On its target, an SMI1-KNR4 cell-wall protein from Micromonosporaceae, this minibinder covers one face of a helix near the C-terminus and the adjoining surface, where loops and strands present a mixture of nonpolar and charged side chains. The binder has 63 residues, arranged as three helices and an acidic tail. All the structures here are computed models, and the binding outcomes are predictions drawn from them rather than measurements.

Target sequence: MTDKFERLRAVVKPPVPVSGFPEWGELERRVGGALPPDYRLLVDGYGPGVFDDFLHVLQPKSKFPPIRLVSFSGAYRERLSAQIASGRVLPHDPDILLPVARTEDGDVISWVMVPADSPAHWSLTINNSSREEWLEFPGGIVDFLFAVYVEDLRMPFFPDDFPSPERVFSAHPSVEELTDVLRRMNDQS

Starting binder: MKRERILSKLKLIFGDREPSPELKLAFYRLKNGTATKKDFEIMEAALKKVADDDDDDDDDAAA

Predicted starting complex, target first:
């Protein structure tokens, strides 16, 4: 696992320096259990940001509510429960899913939390933006990113230009940075 | 930074929230390169609200 992570870092470079580490004990209490060790490596190693302007790993903390792991997991479970209430049959019980990533197109990548007491063994399920398609991936989030960036895994509903030839990870901008950009554009308009 | 990238980052901040009609129109004009000074002021004010409302440890909606 650590070896795949280091090989991923060599292909998609994290920002330098990476700011602060989350309080992992607090996150795990809010989630109700331990989280996969590879997720911790990924978050600590990259910080908040986006892979190729497309794939966001959900974060313990963020100024951006749609990428807070705890906030989004609640919203996603409510969405899936509504689909069940409307008569849809889903391949997984929403209670065993915990989102770990989402895409710019609205796809959701979730851990399948089975067995609950062995997070290192959780696999992933990928649910497309329409919520109609589900794909299974037999590994964790670092395994998935490694497969995409190093082993040429292609998801049928991801765009053809992901991953990009440039393989860029971009840190999320601060609210101040976005404000400065808007002011500069306004001055030039 | 290109207009599309700025719009993508603004959408990230607002997430699934429904923006006001004024903010929606400002985003539309930004995308099309026709944003007015008023539109930039509307977007800037919306960012200020997010910054003022944000608390780095107060995310309790999903718990």
């Amino acid at each position: 696992m650590t070896d795949k992570f280091e090989r991923l870092r060599a292909v998609v470079k994290p920002p330098v320096p990476v700011s602060g580490f989350p309080e992992w004990g607090e996150l795990e209490r809010r989630v109700g259990g331990a989280l996969p060790p590879d997720y911790r490596l990924l978050v600590d190693g990259y910080g908040p940001g986006v892979f190729d302007d497309f794939l966001h790993v959900l974060q313990p903390k963020s100024k951006f509510p749609p990428i807070r792991l705890v906030s989004f997991s609640g919203a996603y479970r409510e969405r899936l429960s509504a689909q069940i209430a409307s008569g849809r049959v889903l391949p997984h019980d929403p209670d065993i899913l915990l989102p770990v990533a989402r895409t710019e197109d609205g796809d959701v990548i979730s851990w399948v939390m089975v067995p609950a007491d062995s997070p290192a063994h959780w696999s992933l399920t990928i649910n497309n933006s329409s919520r109609e398609e589900w794909l299974e991936f037999p590994g964790g989030i670092v395994d998935f990113l490694f497969a995409v960036y190093v082993e040429d895994l292609r998801m049928p509903f991801f765009p053809d230009d992901f991953p990009s030839p440039e393989r860029v990870f971009s840190a999320h901008p601060s609210v101040e940075e976005l404000t400065d950009v808007l002011r500069r554009m306004n001055d030039q308009s | 930074m290109k207009r599309e990238r700025i719009l993508s980052k603004l959408k990230l901040i607002f997430g699934d929230r429904e923006p006001s009609p004024e903010l929606k129109l400002a985003f539309y004009r930004l995308k099309n390169g026709t944003a007015t000074k008023k539109d930039f002021e509307i977007m800037e004010a919306a960012l200020k609200k997010v910054a003022d409302d944000d608390d780095d440890d107060d995310d309790d909606a999903a718990a």

In the starting model, the binder's first helix lays I6, K9 and L10 against the target's P173, L178, V181, L182 and M185, while L12 and I13 reach target F64. The third helix sets F40, M43, E44 and L47 along the target helix, from V175 to N186. Binder R5, E44 and D54 form salt bridges. Each design is compared with the parent sequence, meaning the best one so far, and every swap is in the binder.

If we introduce R5→K + F40→T + D59→S, what we see is looser predicted binding. K5 keeps the salt bridge to target D53. F40 had covered target L182, M185 and N186, but the small threonine reaches only N186, to which it hydrogen-bonds. S59 loses a backbone hydrogen bond to target R30, and the binder shifts as a whole. Uncovering the leucine and methionine is a plausible cost, though the swaps cannot be separated. The parent sequence stays.

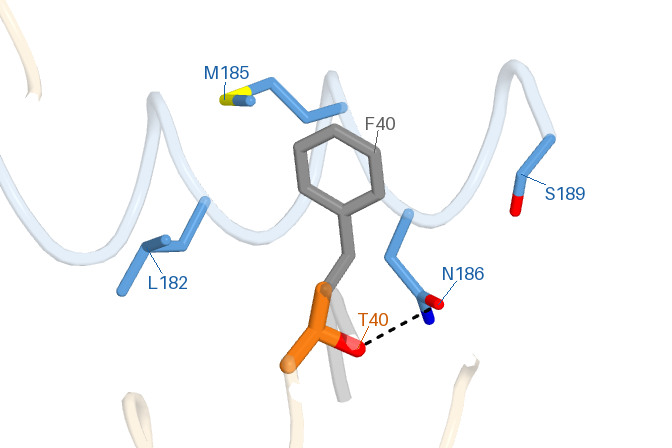
F40→T beside target L182, M185, N186 and S189, with the old side chain gray, the new one orange and the target's residues blue. These views use one predicted model apiece and draw its polar contacts as dashes; only those that persist from model to model count as bonds in the text.

Two changes are made to the tail: D54→Y + D59→L. The predicted outcome for binding is essentially no change. Y54 gives up salt bridges to target K63 and R68 and rests on P65, while L59 lies against target R30 in place of the backbone hydrogen bond. The new packing may offset the lost polar contacts, or those exposed contacts may be worth little. Neither swap is kept.

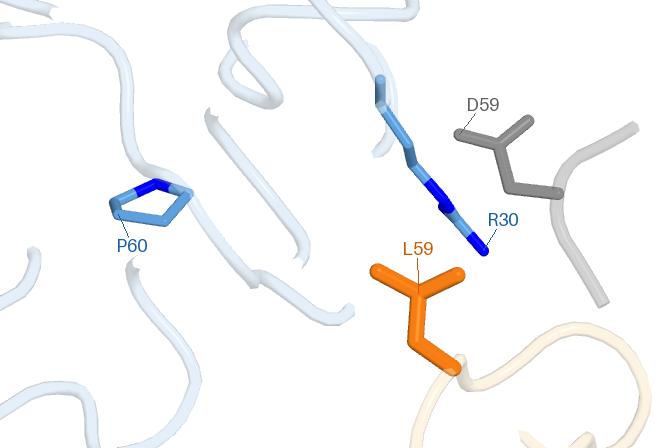
D59→L near target R30 and P60, with the old binder laid onto the new pose.

If you make R5→K + E44→R + L47→I, predicted binding stays about where it was. In the third helix, R44 cannot form the glutamate's salt bridge with target R183, but its long side chain lies along T179, L182 and R183. I47 only grazes the target helix, where leucine sat against V175, L178 and T179, and K5 hardly reaches target D53. That a charge reversal is tolerated suggests the bridge to R183 is dispensable. The parent sequence is retained.

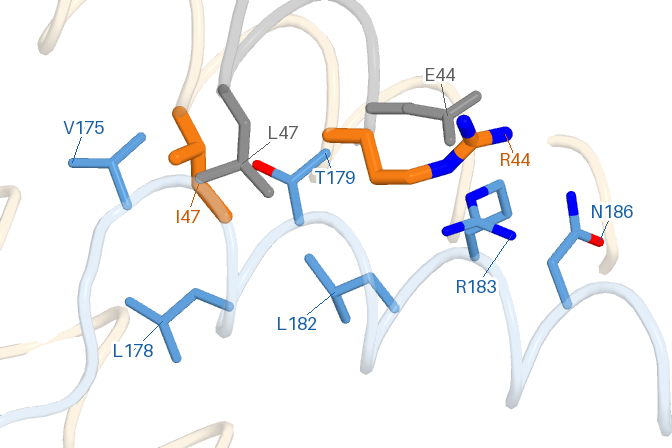
E44→R and L47→I facing target V175, L178, T179, L182, R183 and N186.

L30→H + K37→G greatly weakens predicted binding, and the model no longer places the binder reliably. The old contacts explain little: binder L30, in the second helix, only brushes target M185, and K37, in the third, only brushes N186 and S189. The damage may be to the binder's own fold, since glycine destabilizes helices and histidine is a poor substitute for a packed leucine. Both swaps are dropped.

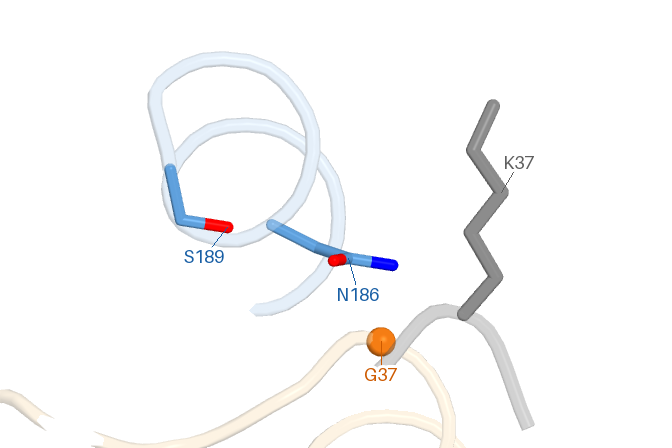
K37→G near target N186 and S189.

Under F40→D + A62→S, the computed affinity moves sharply downward, leaving no dependable model of the complex. A62, at the tail's end, has no lasting contact to lose, so suspicion falls on position 40. Aspartate would put a short, charged side chain where a ring had shielded target L182 and M185, and burying a charge against nonpolar groups is costly. The design is set aside.

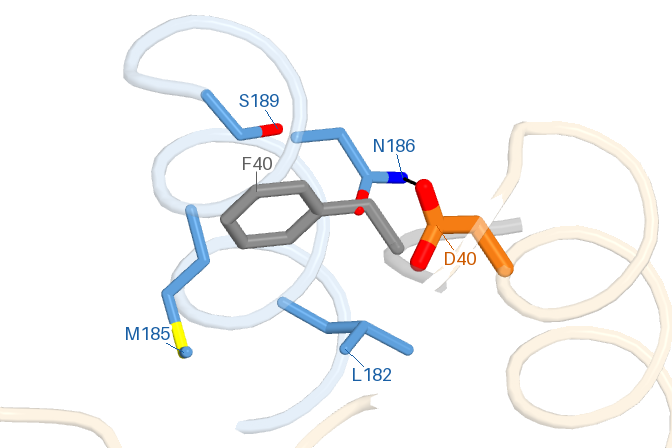
F40→D beside target L182, M185, N186 and S189.

With L47→H + A62→G, we see much looser predicted binding, and the binder's position becomes uncertain. Position 62 again has no contact to give up, whereas L47 sits against target V175, L178 and T179. Since isoleucine was tolerated there with little contact, the likely trouble is the polarity or shape of histidine in a largely nonpolar spot. The parent sequence stands.

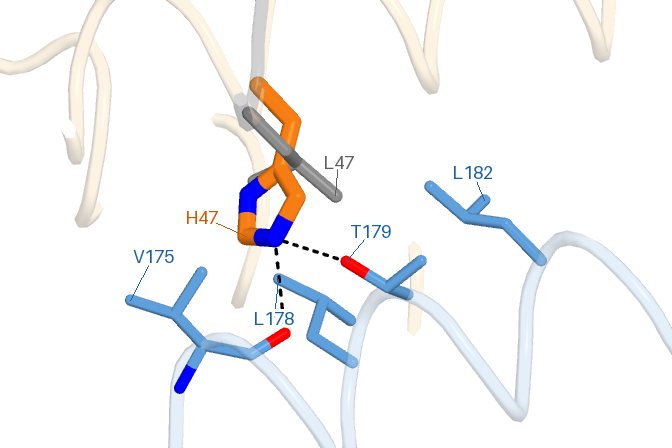
L47→H facing target V175, L178, T179 and L182.

The next change is L12→S + D59→E, and the expected outcome for binding is a decline. No trustworthy pose emerges, so only the old contacts can guide us. L12, in the first helix, lies on the rings of target H56 and F64, which a small polar serine would leave uncovered. Position 59 has already accepted leucine without net loss, making position 12 the likelier cause. Neither swap is carried forward.

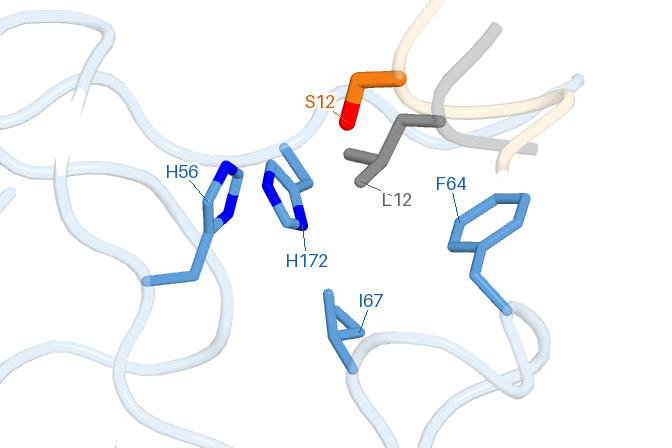
L12→S near target H56, F64, I67 and H172.

If you make L12→F + D56→W, predicted binding goes up. F12 keeps contact with target H56 and trades F64 for P66, I67 and R102. In the tail, D56 had no stable partner, but tryptophan settles among target F21, E23, E26, L27, R30 and K61. Its broad ring suits a patch made of nonpolar residues and the hydrocarbon stems of charged ones. The backbone at binder positions 51 and 53 also gains hydrogen bonds to target K63, although D54 loses its salt bridge to R68. Either ring may contribute, and this design becomes the parent sequence.

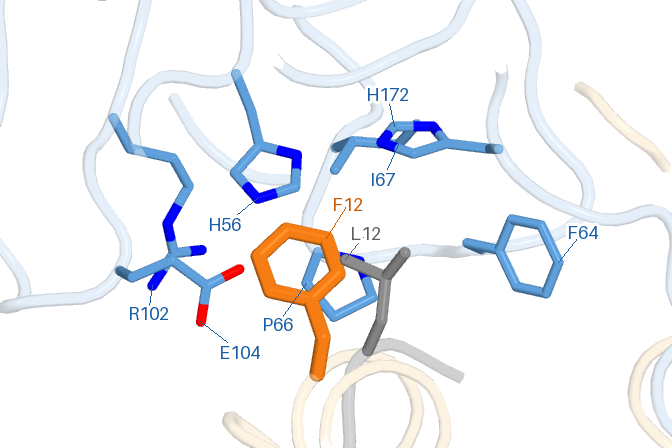
L12→F among target H56, F64, P66, I67, R102, E104 and H172.

F12→P + K37→I + A51→S + D60→E severely weakens predicted binding, and no reliable arrangement of the two proteins is found. Proline removes the ring lying on target H56, P66, I67 and R102, and, lacking a backbone NH, tends to break a helix. It is the leading suspect, although A51 also touched target V175 and K63. K37 and D60 had little or no contact. All four swaps are discarded.

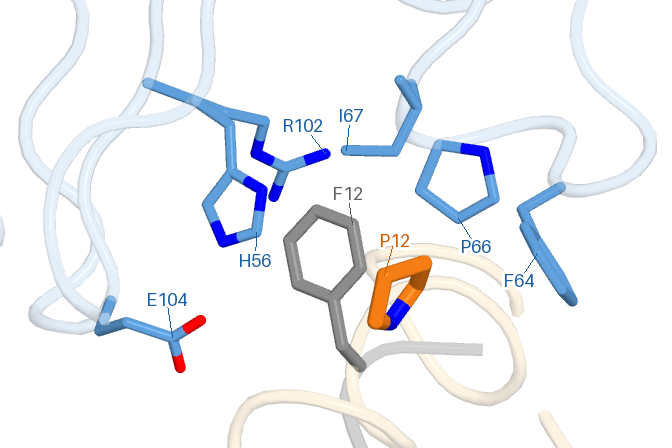
F12→P near target H56, F64, P66, I67, R102 and E104.

Under D16→E + R17→T + L30→F + D55→Y, the modelled affinity moves downward. In the loop after the first helix, E16 preserves the salt bridge to target R102, and T17 touches P66 instead of P65. Binder F30 adds target L182 to its contact with M185. The conspicuous loss is in the tail: D55 had a salt bridge to target K63 and backbone hydrogen bonds to S62 and R68, while Y55 holds on to nothing. Neighboring tail contacts vanish too, suggesting that the aspartate helps pin this segment down. The parent sequence is unchanged.

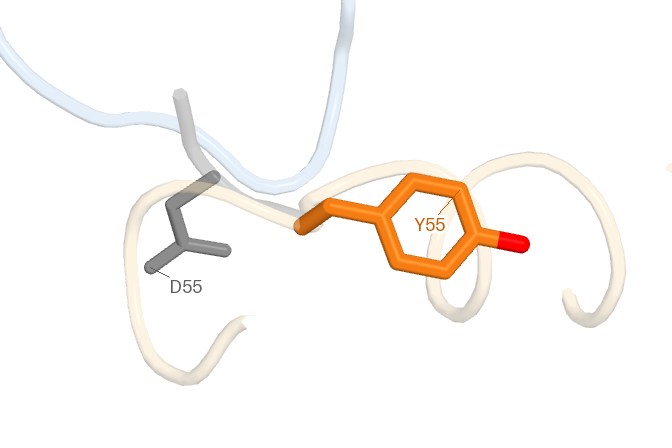
D55→Y, with the old binder laid onto the new pose and no target residue close enough to be drawn.

Introducing K9→H + F40→Y + D53→A + A61→V gives tighter predicted binding. The contacts do not readily explain why. H9 lies on target P173 and L178 as lysine did, Y40 covers the same L182, M185 and N186, A53 keeps the backbone hydrogen bond to K63, and V61 remains free. Binder M1 and I6 do gain contacts with target V181 and L178, respectively, so the first helix may be better seated. All four swaps enter the parent sequence.

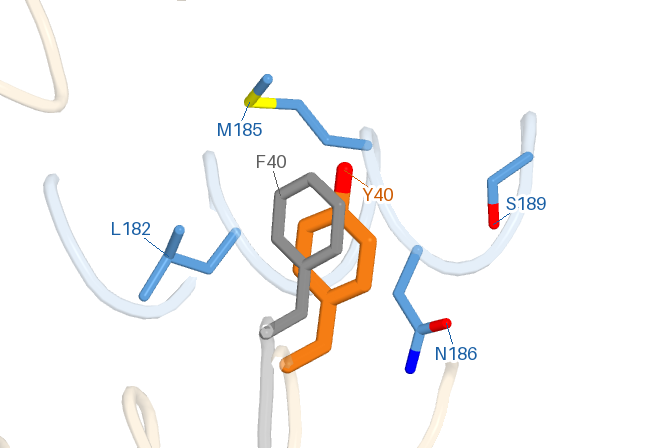
F40→Y beside target L182, M185, N186 and S189.

The binder next receives Y40→N + D57→Q. The predicted outcome is a steep decline in binding. Like threonine before it, N40 hydrogen-bonds to target N186 but abandons L182 and M185. In the tail, Q57 loses the aspartate's hydrogen bond to target S71. Both losses may count, but every design with a small polar residue at position 40 has fared worse, which argues that a hydrogen bond cannot replace the ring's coverage. The swaps are not kept.

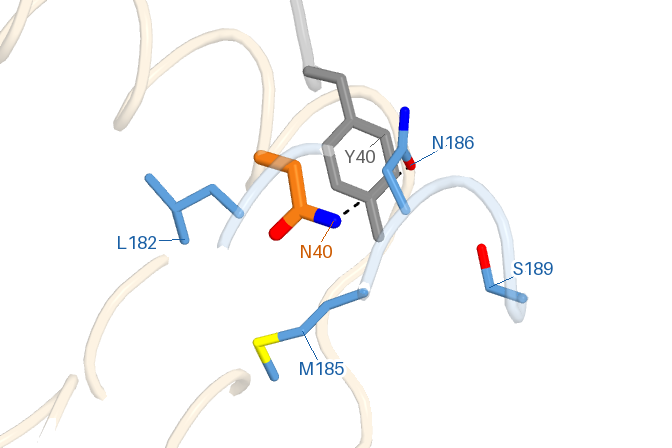
Y40→N beside target L182, M185, N186 and S189.

If you make H9→F + A51→K + D60→A, computed binding to the target goes up. Histidine touched target P173 and L178, while F9 also reaches H56, F64, I67 and H172, occupying a hollow whose rings and aliphatic groups suit a nonpolar aromatic. K51, at the end of the third helix, keeps its earlier contacts and adds a salt bridge to target E176. A60 has no steady partner. Binder R5 also gains a salt bridge to target E104. Positions 9 and 51 both offer plausible explanations, and the design becomes the parent sequence.

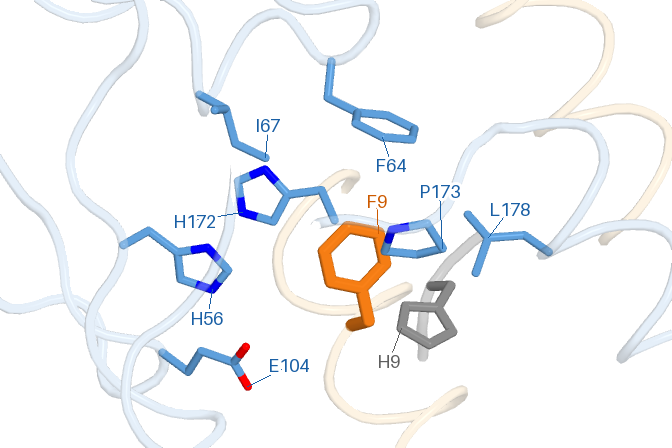
H9→F among target H56, F64, I67, E104, H172, P173 and L178.

R5→F + I13→F weakens predicted binding. R5 had paired with target D53 and E104, and phenylalanine forfeits both salt bridges, turning to target V50, S170 and P173. F13 keeps target F64 and adds P65, but binder I6 slips off L182 and M185. An acidic patch seems better served by a positive charge, and the extra bulk may also displace the first helix. The parent sequence stays.

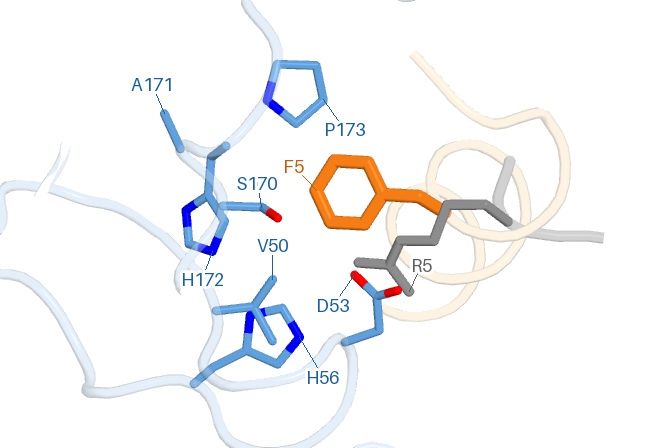
R5→F near target V50, D53, H56, S170, A171, H172 and P173.

Under K37→T + E44→I, the predicted affinity moves upward. Where lysine only skimmed target N186, the compact T37 rests against it and forms a hydrogen bond, this time with the ring at position 40 still in place. I44 gives up the salt bridge to target R183 and keeps contact with T179 and L182, a surface suited to a nonpolar side chain. This agrees with the earlier hint that the bridge is dispensable, though neither swap can take sole credit. Both are kept.

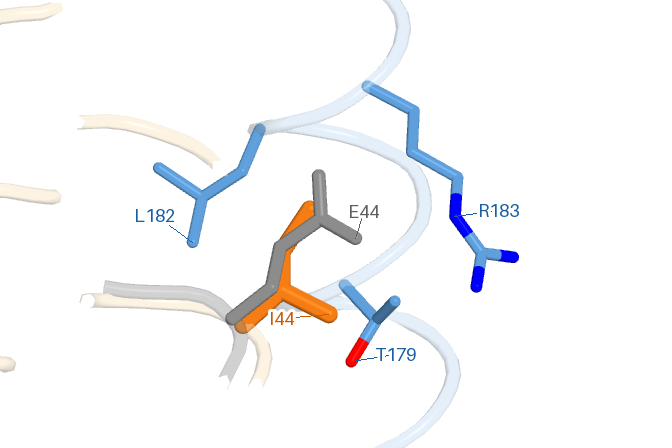
E44→I facing target T179, L182 and R183.

This design is the best overall, with a confidently modelled interface and far stronger predicted binding than the start. It carries K9→F + L12→F + K37→T + F40→Y + E44→I + A51→K + D53→A + D56→W + D60→A + A61→V.

Final binder: MKRERILSFLKFIFGDREPSPELKLAFYRLKNGTATTKDYEIMIAALKKVKDADDWDDDAVAA

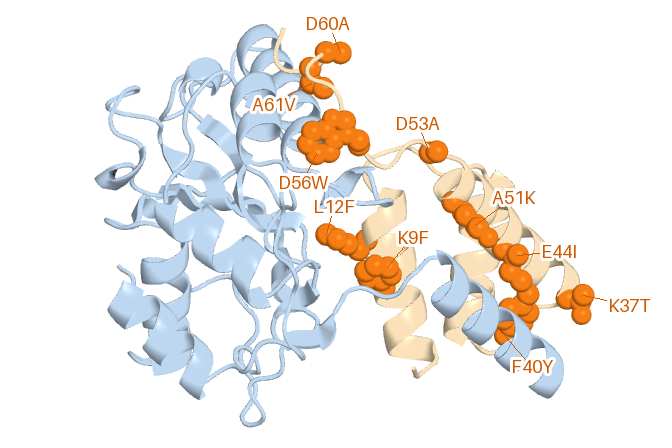
The whole final complex, with the target pale blue, the binder pale orange and the side chains that differ from the start as orange spheres.

Because the swaps came in groups, what this target wants must be inferred. The predictions favor aromatic side chains at four binder positions: 9, in the hollow between target H56, F64 and L178; 12, against H56, I67 and R102; 40, over L182 and M185; and 56, beside F21, L27 and R30. Aliphatic residues at binder positions 6, 10, 43, 44 and 47 cover the rest of the target helix. Around this core, the models favor a positive charge at 5 for target D53 and E104, threonine at 37 for N186, lysine at 51 for E176, and aspartates at 55 and 57 to hold the tail near K63 and S71. The salt bridges made by the original residues 44 and 54 appear expendable. The predictions disfavor small polar or charged residues at 40, serine at 12, histidine at 47, proline or glycine within the helices, and rings at 5 or 55 that displace well-paired charges.